The binder covered a mostly helical surface of the target, an Activator of Hsp90 ATPase homologue 1/2-like C-terminal domain-containing protein from Phycisphaerae. Glutamates, arginines and a tryptophan lay along this surface, beside a loop bearing several nonpolar side chains. All structures and binding outcomes described here were predicted by computer, not measured.

Target sequence: MVIRDEQGIWTVLRETIAAHPEEIFAALTTEVGLIRWFSVAAQVDLRAGGSIVLGWDRKFKRKLTIGIEEFDAGGNIAWNWPSRGDDRFVRIAWTVQPSVEQGSEVVLRMGPVGSDPESLMAMAEDAESWRWYLCNLRTVFEARVDMRTVRPL

Starting minibinder, 69 residues: GIIDPKEAIDKYNKITLRYVLKGVIPFLSKEAQKEVLKKLIKKYPNDPSVRKIIGIFDSDVVVEVFKEL

Structure prediction before any mutation:
């Protein structure tokens, strides 16, 4: 889903996962948790103004450092995500809350971006990638399957 | 016209297949999606480029299929 506010255009992605909210939030906020579905390695300084270092290999030869803009142990964390290689950042805000009937609702809000065609195309590509990772988060918890089990050829 | 997605898996290369399935899968019932996904995984069990195609499917379908594997 795409929404617009006074700051710009946002992508909103939702997933319902049959797991306890605290377990899902740990998957977003801890080294062990992030490794289950997202990165190969992680180091986490879990606080507002802290950081997460994501390793795409076990020795952090390929890595990404993200800032933690907001942190609330009640199920909210906002990442300052590096974007597009020009020292630009987007906000990725996660909310994990109990679902009415089954486990948890996970919401990702990513933005803001501009309304020019190039920004909108990049936003669409990013949304496909994040939809895939949300699906992997769900399959890890509900089916105990990691969709990333791909080795370099 | 609507292309039969199970026939598309046999007919097209992986690049073309992603484009074709992206236009068809969202309009299928969950049961029809499940049959297509099982066929896709069976044909390409460990292919990284095919794993990205999985994201086109409804996540309920994906979870159900992987629980059966």
């Amino acid at each position: 889903m795409v929404i617009r506010d006074e700051q710009g255009i946002w992508t909103v992605l939702r997933e319902t996962i049959a797991a306890h909210p605290e377990e899902i939030f740990a998957a977003l906020t801890t080294e062990v948790g992030l490794i289950r579905w997202f990165s190969v390695a992680a180091q986490v300084d879990l606080r507002a103004g802290g950081s997460i270092v994501l390793g795409w290999d076990r020795k952090f030869k390929r890595k990404l450092t993200i800032g933690i803009e907001e942190f609330d142990a009640g199920g909210n964390i906002a990442w300052n995500w590096p974007s597009r290689g020009d020292d630009r950042f987007v906000r990725i805000a996660w909310t994990v809350q109990p679902s009415v009937e089954q486990g948890s609702e996970v919401v990702l809000r990513m933005g803001p971006v501009g309304s020019d065609p190039e920004s909108l195309m990049a936003m669409a590509e990013d949304a496909e990638s994040w939809r895939w990772y949300l699906c992997n988060l769900r399959t890890v918890f509900e089916a105990r399957v990691d969709m990333r089990t791909v080795r370099p050829l | 016209g609507i292309i039969d997605p199970k026939e598309a898996i046999d007919k097209y290369n992986k690049i073309t297949l992603r484009y074709v399935l992206k236009g068809v899968i969202p309009f299928l019932s969950k049961e029809a999606q499940k049959e297509v996904l099982k066929k896709l995984i069976k044909k390409y069990p460990n292919d990284p480029s095919v794993r990205k195609i999985i994201g086109i499917f409804d996540s309920d379908v994906v979870v159900e299929v992987f629980k059966e594997l």

At the start, binder R18 and K22 in helix 2 formed salt bridges with target E128. In helix 4, binder R51 and I54 met target W132 and M147, while helix 5 ran across the target from C135 to M147. Each design was built on, and compared with, the best so far, called the reference.

The first design combined S59Y and V62Y in helix 5 and was predicted to bind far worse. S59 had hydrogen-bonded to target E15 and R138, and V62 had rested against target C135. The variant could not be placed reliably, suggesting too little room for one or both aromatic rings.

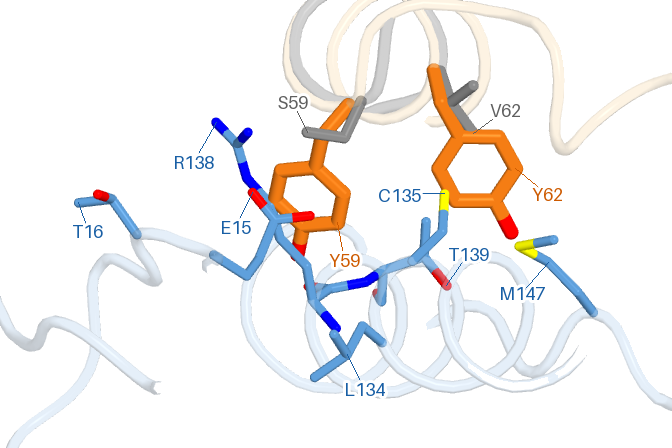
S59Y and V62Y laid onto the reference pose, with old side chains gray, new ones orange, and target residues including E15, C135 and R138 blue. Each close-up shows one of several predicted models, with close polar atoms joined by dashes; only those that persist from model to model count as bonds in the text.

D60S, also in helix 5, improved predicted binding and became the reference. Serine only grazed target R138, where aspartate had made a salt bridge, but binder S59 gained contact with target C135, and binder V62 and F66 with target T139. An exposed charge pair can be worth little, and giving this one up may have let the helix settle better.

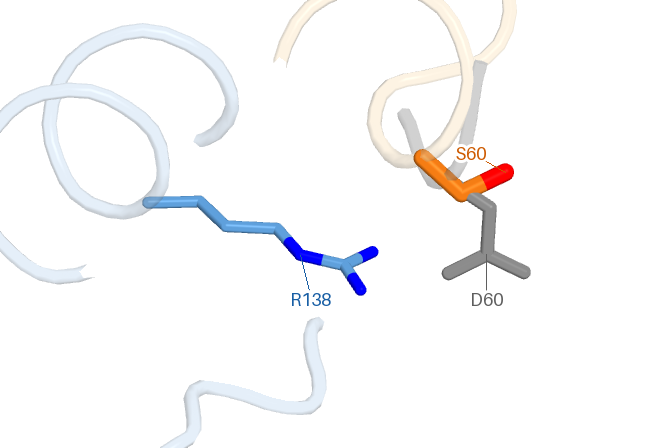
D60S beside target R138.

With S59P and S60N, predicted binding was greatly reduced, and no dependable pose emerged. Proline lacks the hydroxyl that S59 had offered to target E15 and R138, and it constrains the backbone. Its effect could not be separated from that of the asparagine next door.

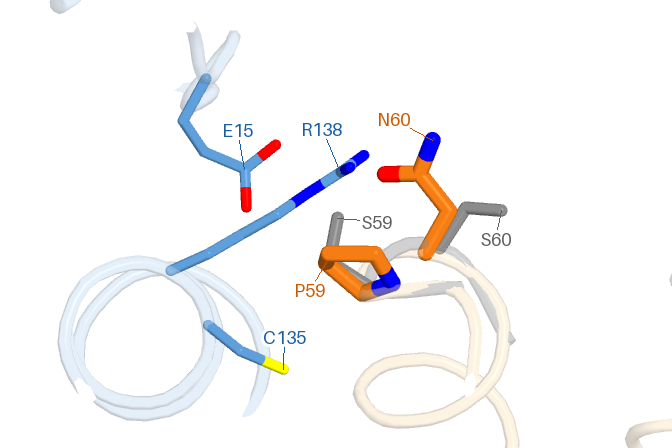
S59P and S60N overlaid on the reference pose near target E15, C135 and R138.

A design carrying K22N and F66I was predicted to bind much more weakly. The short, neutral asparagine lost the salt bridge to target E128. In helix 5, isoleucine kept most of the phenylalanine's partners but exchanged target V150 for L153. Either change could have contributed.

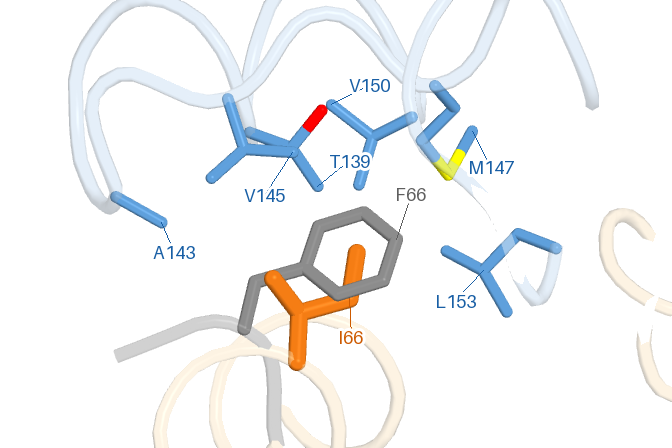
F66I among target T139, V145, M147, V150 and L153.

I41L in helix 3 and G55A in helix 4 together had a large positive predicted effect, and both were kept. Leucine reached target P152, where isoleucine had made no lasting contact, and the alanine methyl sat against target R131 and W132, which glycine had only skimmed. Binder R18 and K52 also gained salt bridges to target E125. Better filling of the interface and alanine's preference for helices are both plausible reasons.

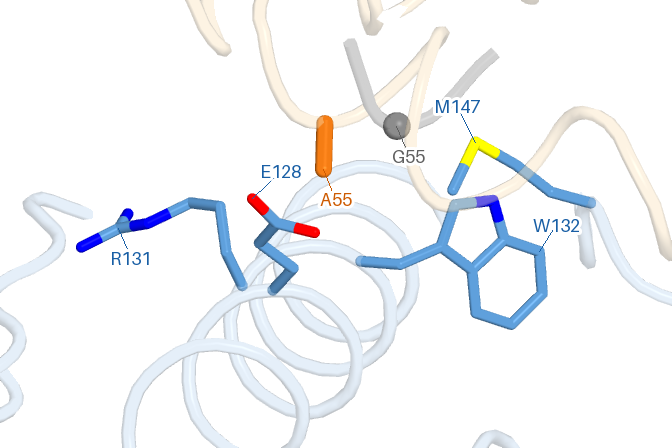
G55A with target E128, R131, W132 and M147.

The pair L41Q and N46Y was expected to hurt badly. Polar glutamine gave up the contact with target P152. In a binder loop, tyrosine leaned on target T149 and R151, along a stretch that asparagine had touched lightly. The lost nonpolar contact or the added bulk may have been responsible.

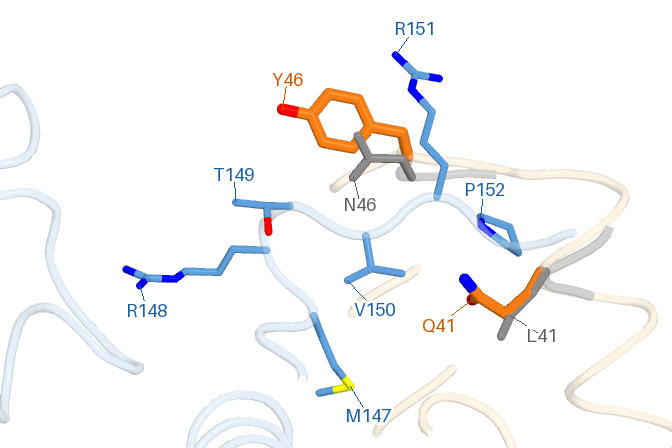
N46Y and L41Q by the target loop from M147 to P152.

R18G with R51I was predicted to bind worse. Glycine removed the salt bridges to target E125 and E128 and may have loosened helix 2. Isoleucine traded the arginine's packing against target W132 for a backbone hydrogen bond to it and contacts with target M147 and V150.

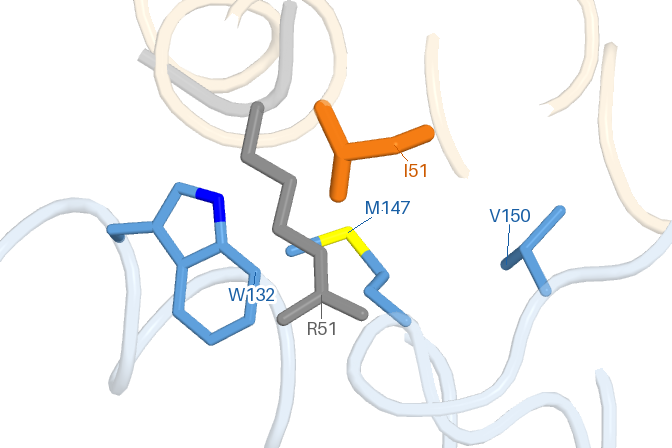
R51I near target W132, M147 and V150, with the old binder laid onto the new pose.

Predicted binding fell sharply with R51L and K52H in helix 4. Leucine made a backbone hydrogen bond to target W132, but neither it nor binder I54 now packed against that residue. Histidine, shorter than lysine and mostly uncharged, lost the salt bridge to target E125 and the contact with E128. The helix seemed to lose both nonpolar and electrostatic support.

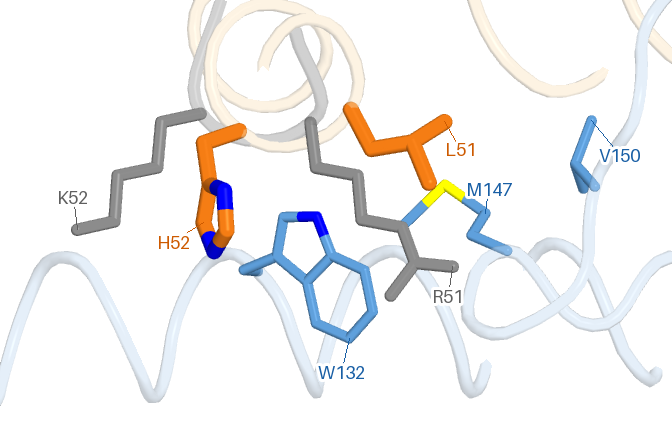
R51L and K52H near target W132, M147 and V150, with the old binder superposed on the new pose.

K52E and V63E had a strongly negative predicted effect, leaving no trustworthy pose. K52 had paired with target E125, and V63 in helix 5 had nestled against target R138 and T139. One new carboxylate probably faced like charges, while the other would have been costly to bury.

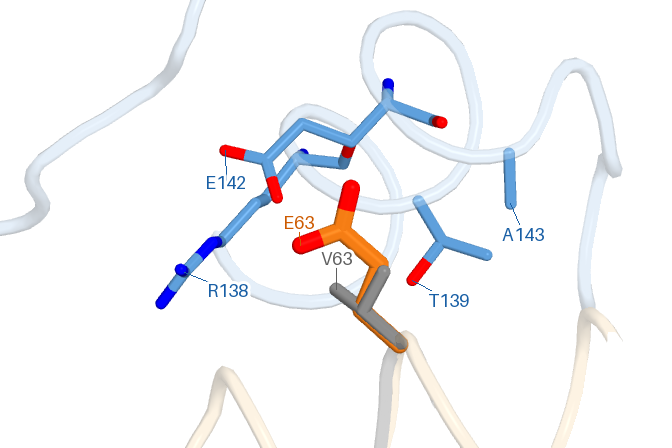
V63E placed on the reference pose beside target R138, T139, E142 and A143.

The design with K22L and R51A was predicted to bind far more weakly, and its placement was uncertain. Leucine could not replace the lysine's salt bridge to target E128, and alanine lacked the long side chain that had lain against target W132. Either loss might explain the result.

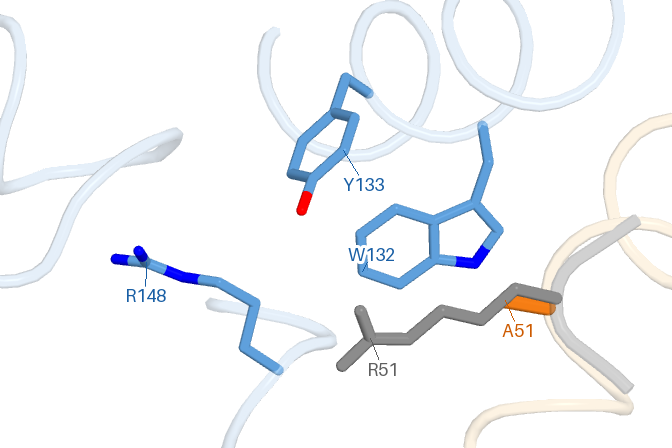
R51A on the reference pose with target W132, Y133 and R148.

Combining R51L with A55G greatly reduced predicted binding. Leucine shifted its packing from target W132 to R148 and V150, while glycine hardly reached target R131 and W132. The salt bridges from binder R18 and K52 to target E125 also disappeared, and new contacts elsewhere apparently did not compensate.

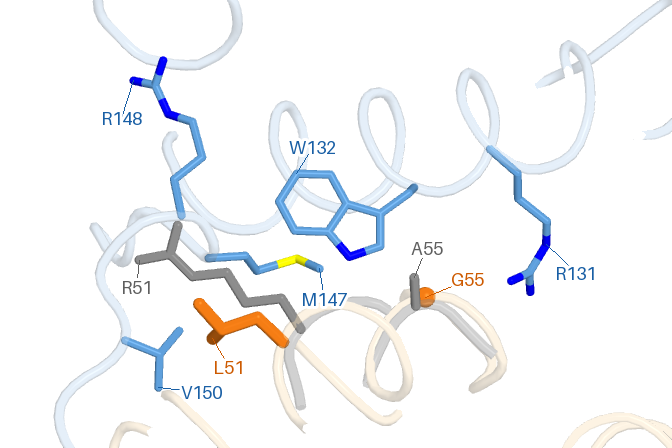
R51L and A55G with target R131, W132, R148 and V150, the old binder laid onto the new pose.

A55G and S60D, both returns to starting residues, were expected to hurt severely. Aspartate recovered its salt bridge to target R138, but close contact with target R131 and W132 was lost, as were the bridges to target E125. Those losses accompanied both returns to glycine, suggesting that A55 helped seat helix 4.

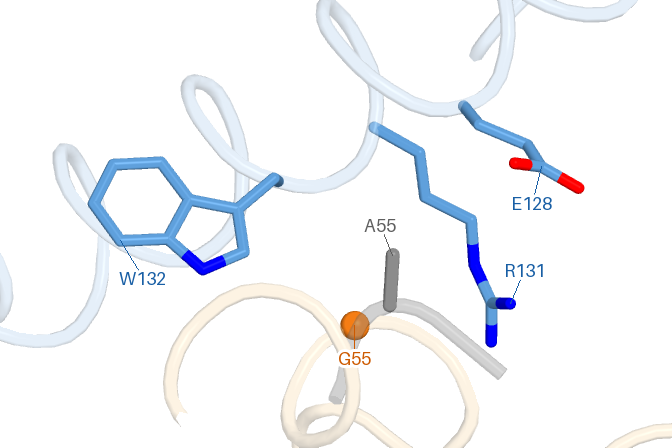
A55G facing target E128, R131 and W132.

V63E with F66L was predicted to bind far worse and gave no reliable pose. Glutamate put a charge where valine had fitted against target R138 and T139, and leucine replaced the ring that had covered target V145, M147 and V150. Together they probably weakened the nonpolar face of helix 5.

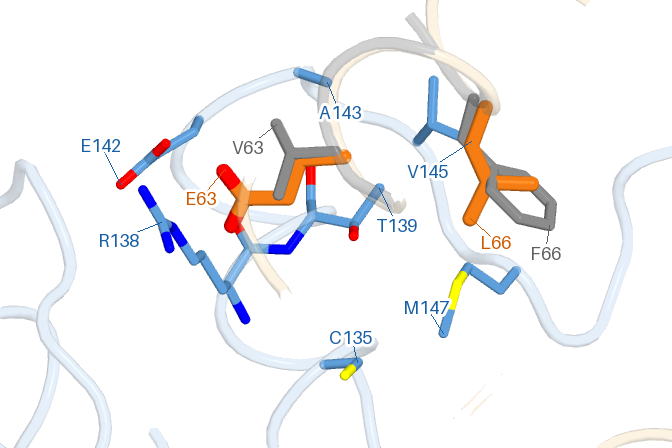
F66L and V63E overlaid on the reference pose near target R138, T139, V145 and M147.

On its own, F66I reduced predicted binding. Isoleucine still met target V145 and M147 but no longer reached V150, which suggests that the span of the aromatic ring mattered here.

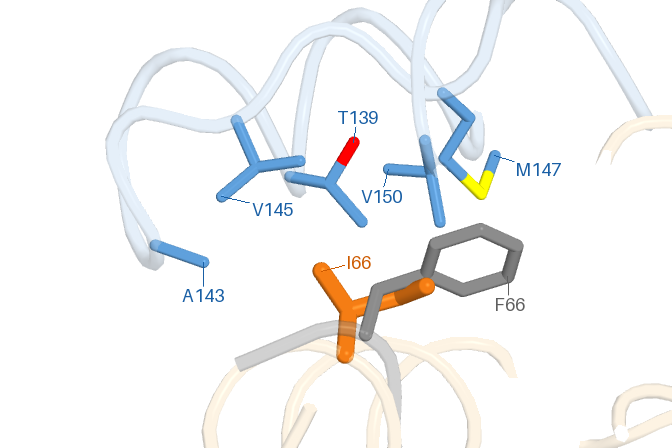
F66I next to target V145, M147 and V150.

K52R left predicted binding essentially unchanged. Arginine lay against target E125 and E128 and hydrogen-bonded to target S129, but it also approached the like charge of target R84. Neither it nor binder R18 kept a salt bridge to E125. Gains and losses may have cancelled, and the reference retained lysine.

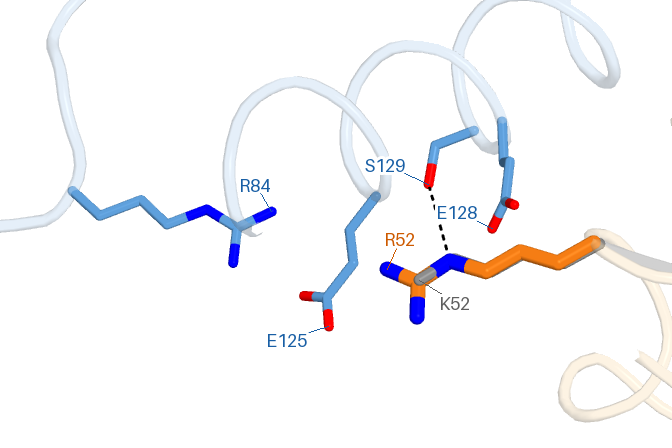
K52R among target R84, E125, E128 and S129.

The predicted effect of I54V and L69G was strongly negative. The shorter valine in helix 4 lost touch with target W132, and glycine at the binder's C-terminus gave up target V150 and P152. The pose shifted and the salt bridges to target E125 broke, as if one or both larger side chains had held the binder in register.

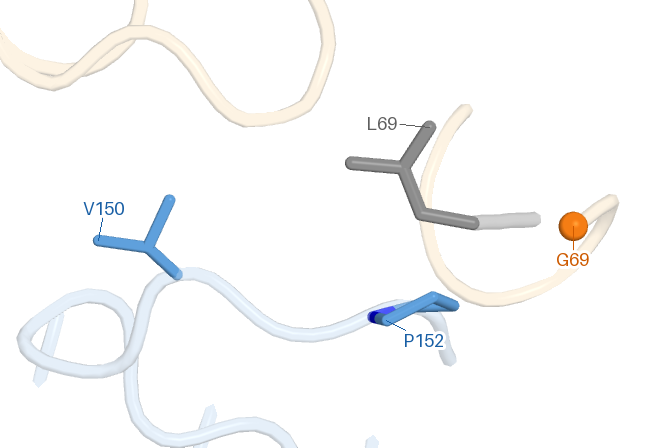
L69G opposite target V150 and P152.

With R18H and K52R, the binder was predicted to bind more tightly, and this design became the reference. Histidine hydrogen-bonded to target E128 in place of the salt bridges to E125 and E128, while R52 lay along both glutamates. Since K52R alone had been neutral, the gain pointed to R18H, at least alongside R52. The contacts do not clearly explain it, though histidine may have eased crowding of positive charges.

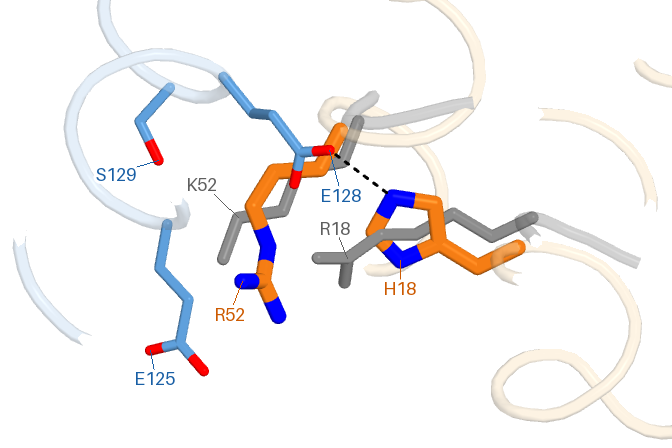
K52R and R18H with target E125, E128 and S129.

P45L, in the loop after helix 3, was predicted to bind worse. Proline had rested on target P152, and leucine extended that contact to V150 and R151, while binder N46 gained a hydrogen bond to the V150 backbone. However, binder L41 and L69 both lost P152. Leucine may have displaced them, or the loop may have needed proline's rigidity.

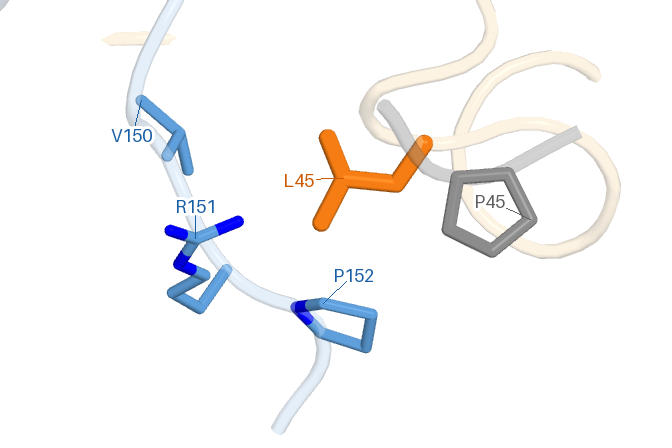
P45L against target V150, R151 and P152.

The best design overall carried R18H, I41L, K52R, G55A and D60S. It was predicted to bind far better than the start, with a confidently modelled interface.

Final sequence: GIIDPKEAIDKYNKITLHYVLKGVIPFLSKEAQKEVLKKLLKKYPNDPSVRRIIAIFDSSVVVEVFKEL

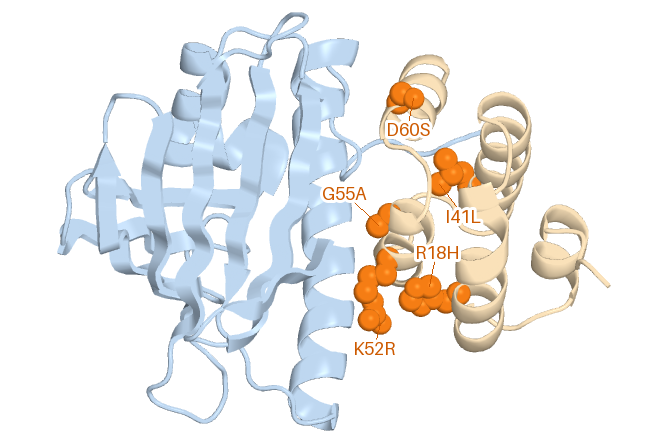
The final complex, with the target pale blue, the binder pale orange, and side chains that differ from the start as orange spheres.

On this target, the predictions favored close packing around W132 and along the loop from M147 to P152. Target W132 was best served by the long side chain of binder R51, the bulk of I54 and the small methyl of A55. The target loop suited an aromatic ring at binder position 66, with L41, P45 and L69 gathered around target P152. Near the acidic target residues E125 and E128, the favored binder combination was positive K22 and R52 with a hydrogen-bonding H18. Along helix 5, it was small polar serines at 59 and 60 and compact valines at 62 and 63.

Single substitutions argued against aspartate at binder position 60, isoleucine at 66 and leucine at 45. Paired substitutions, which give less certain evidence, argued against tyrosines at 59 and 62, glutamate at 52 or 63, aliphatic replacements for R51, glutamine at 41, and trimming of 54, 55 or 69. More salt bridges did not reliably mean better predicted binding, and the fit of the surrounding side chains appeared to matter at least as much.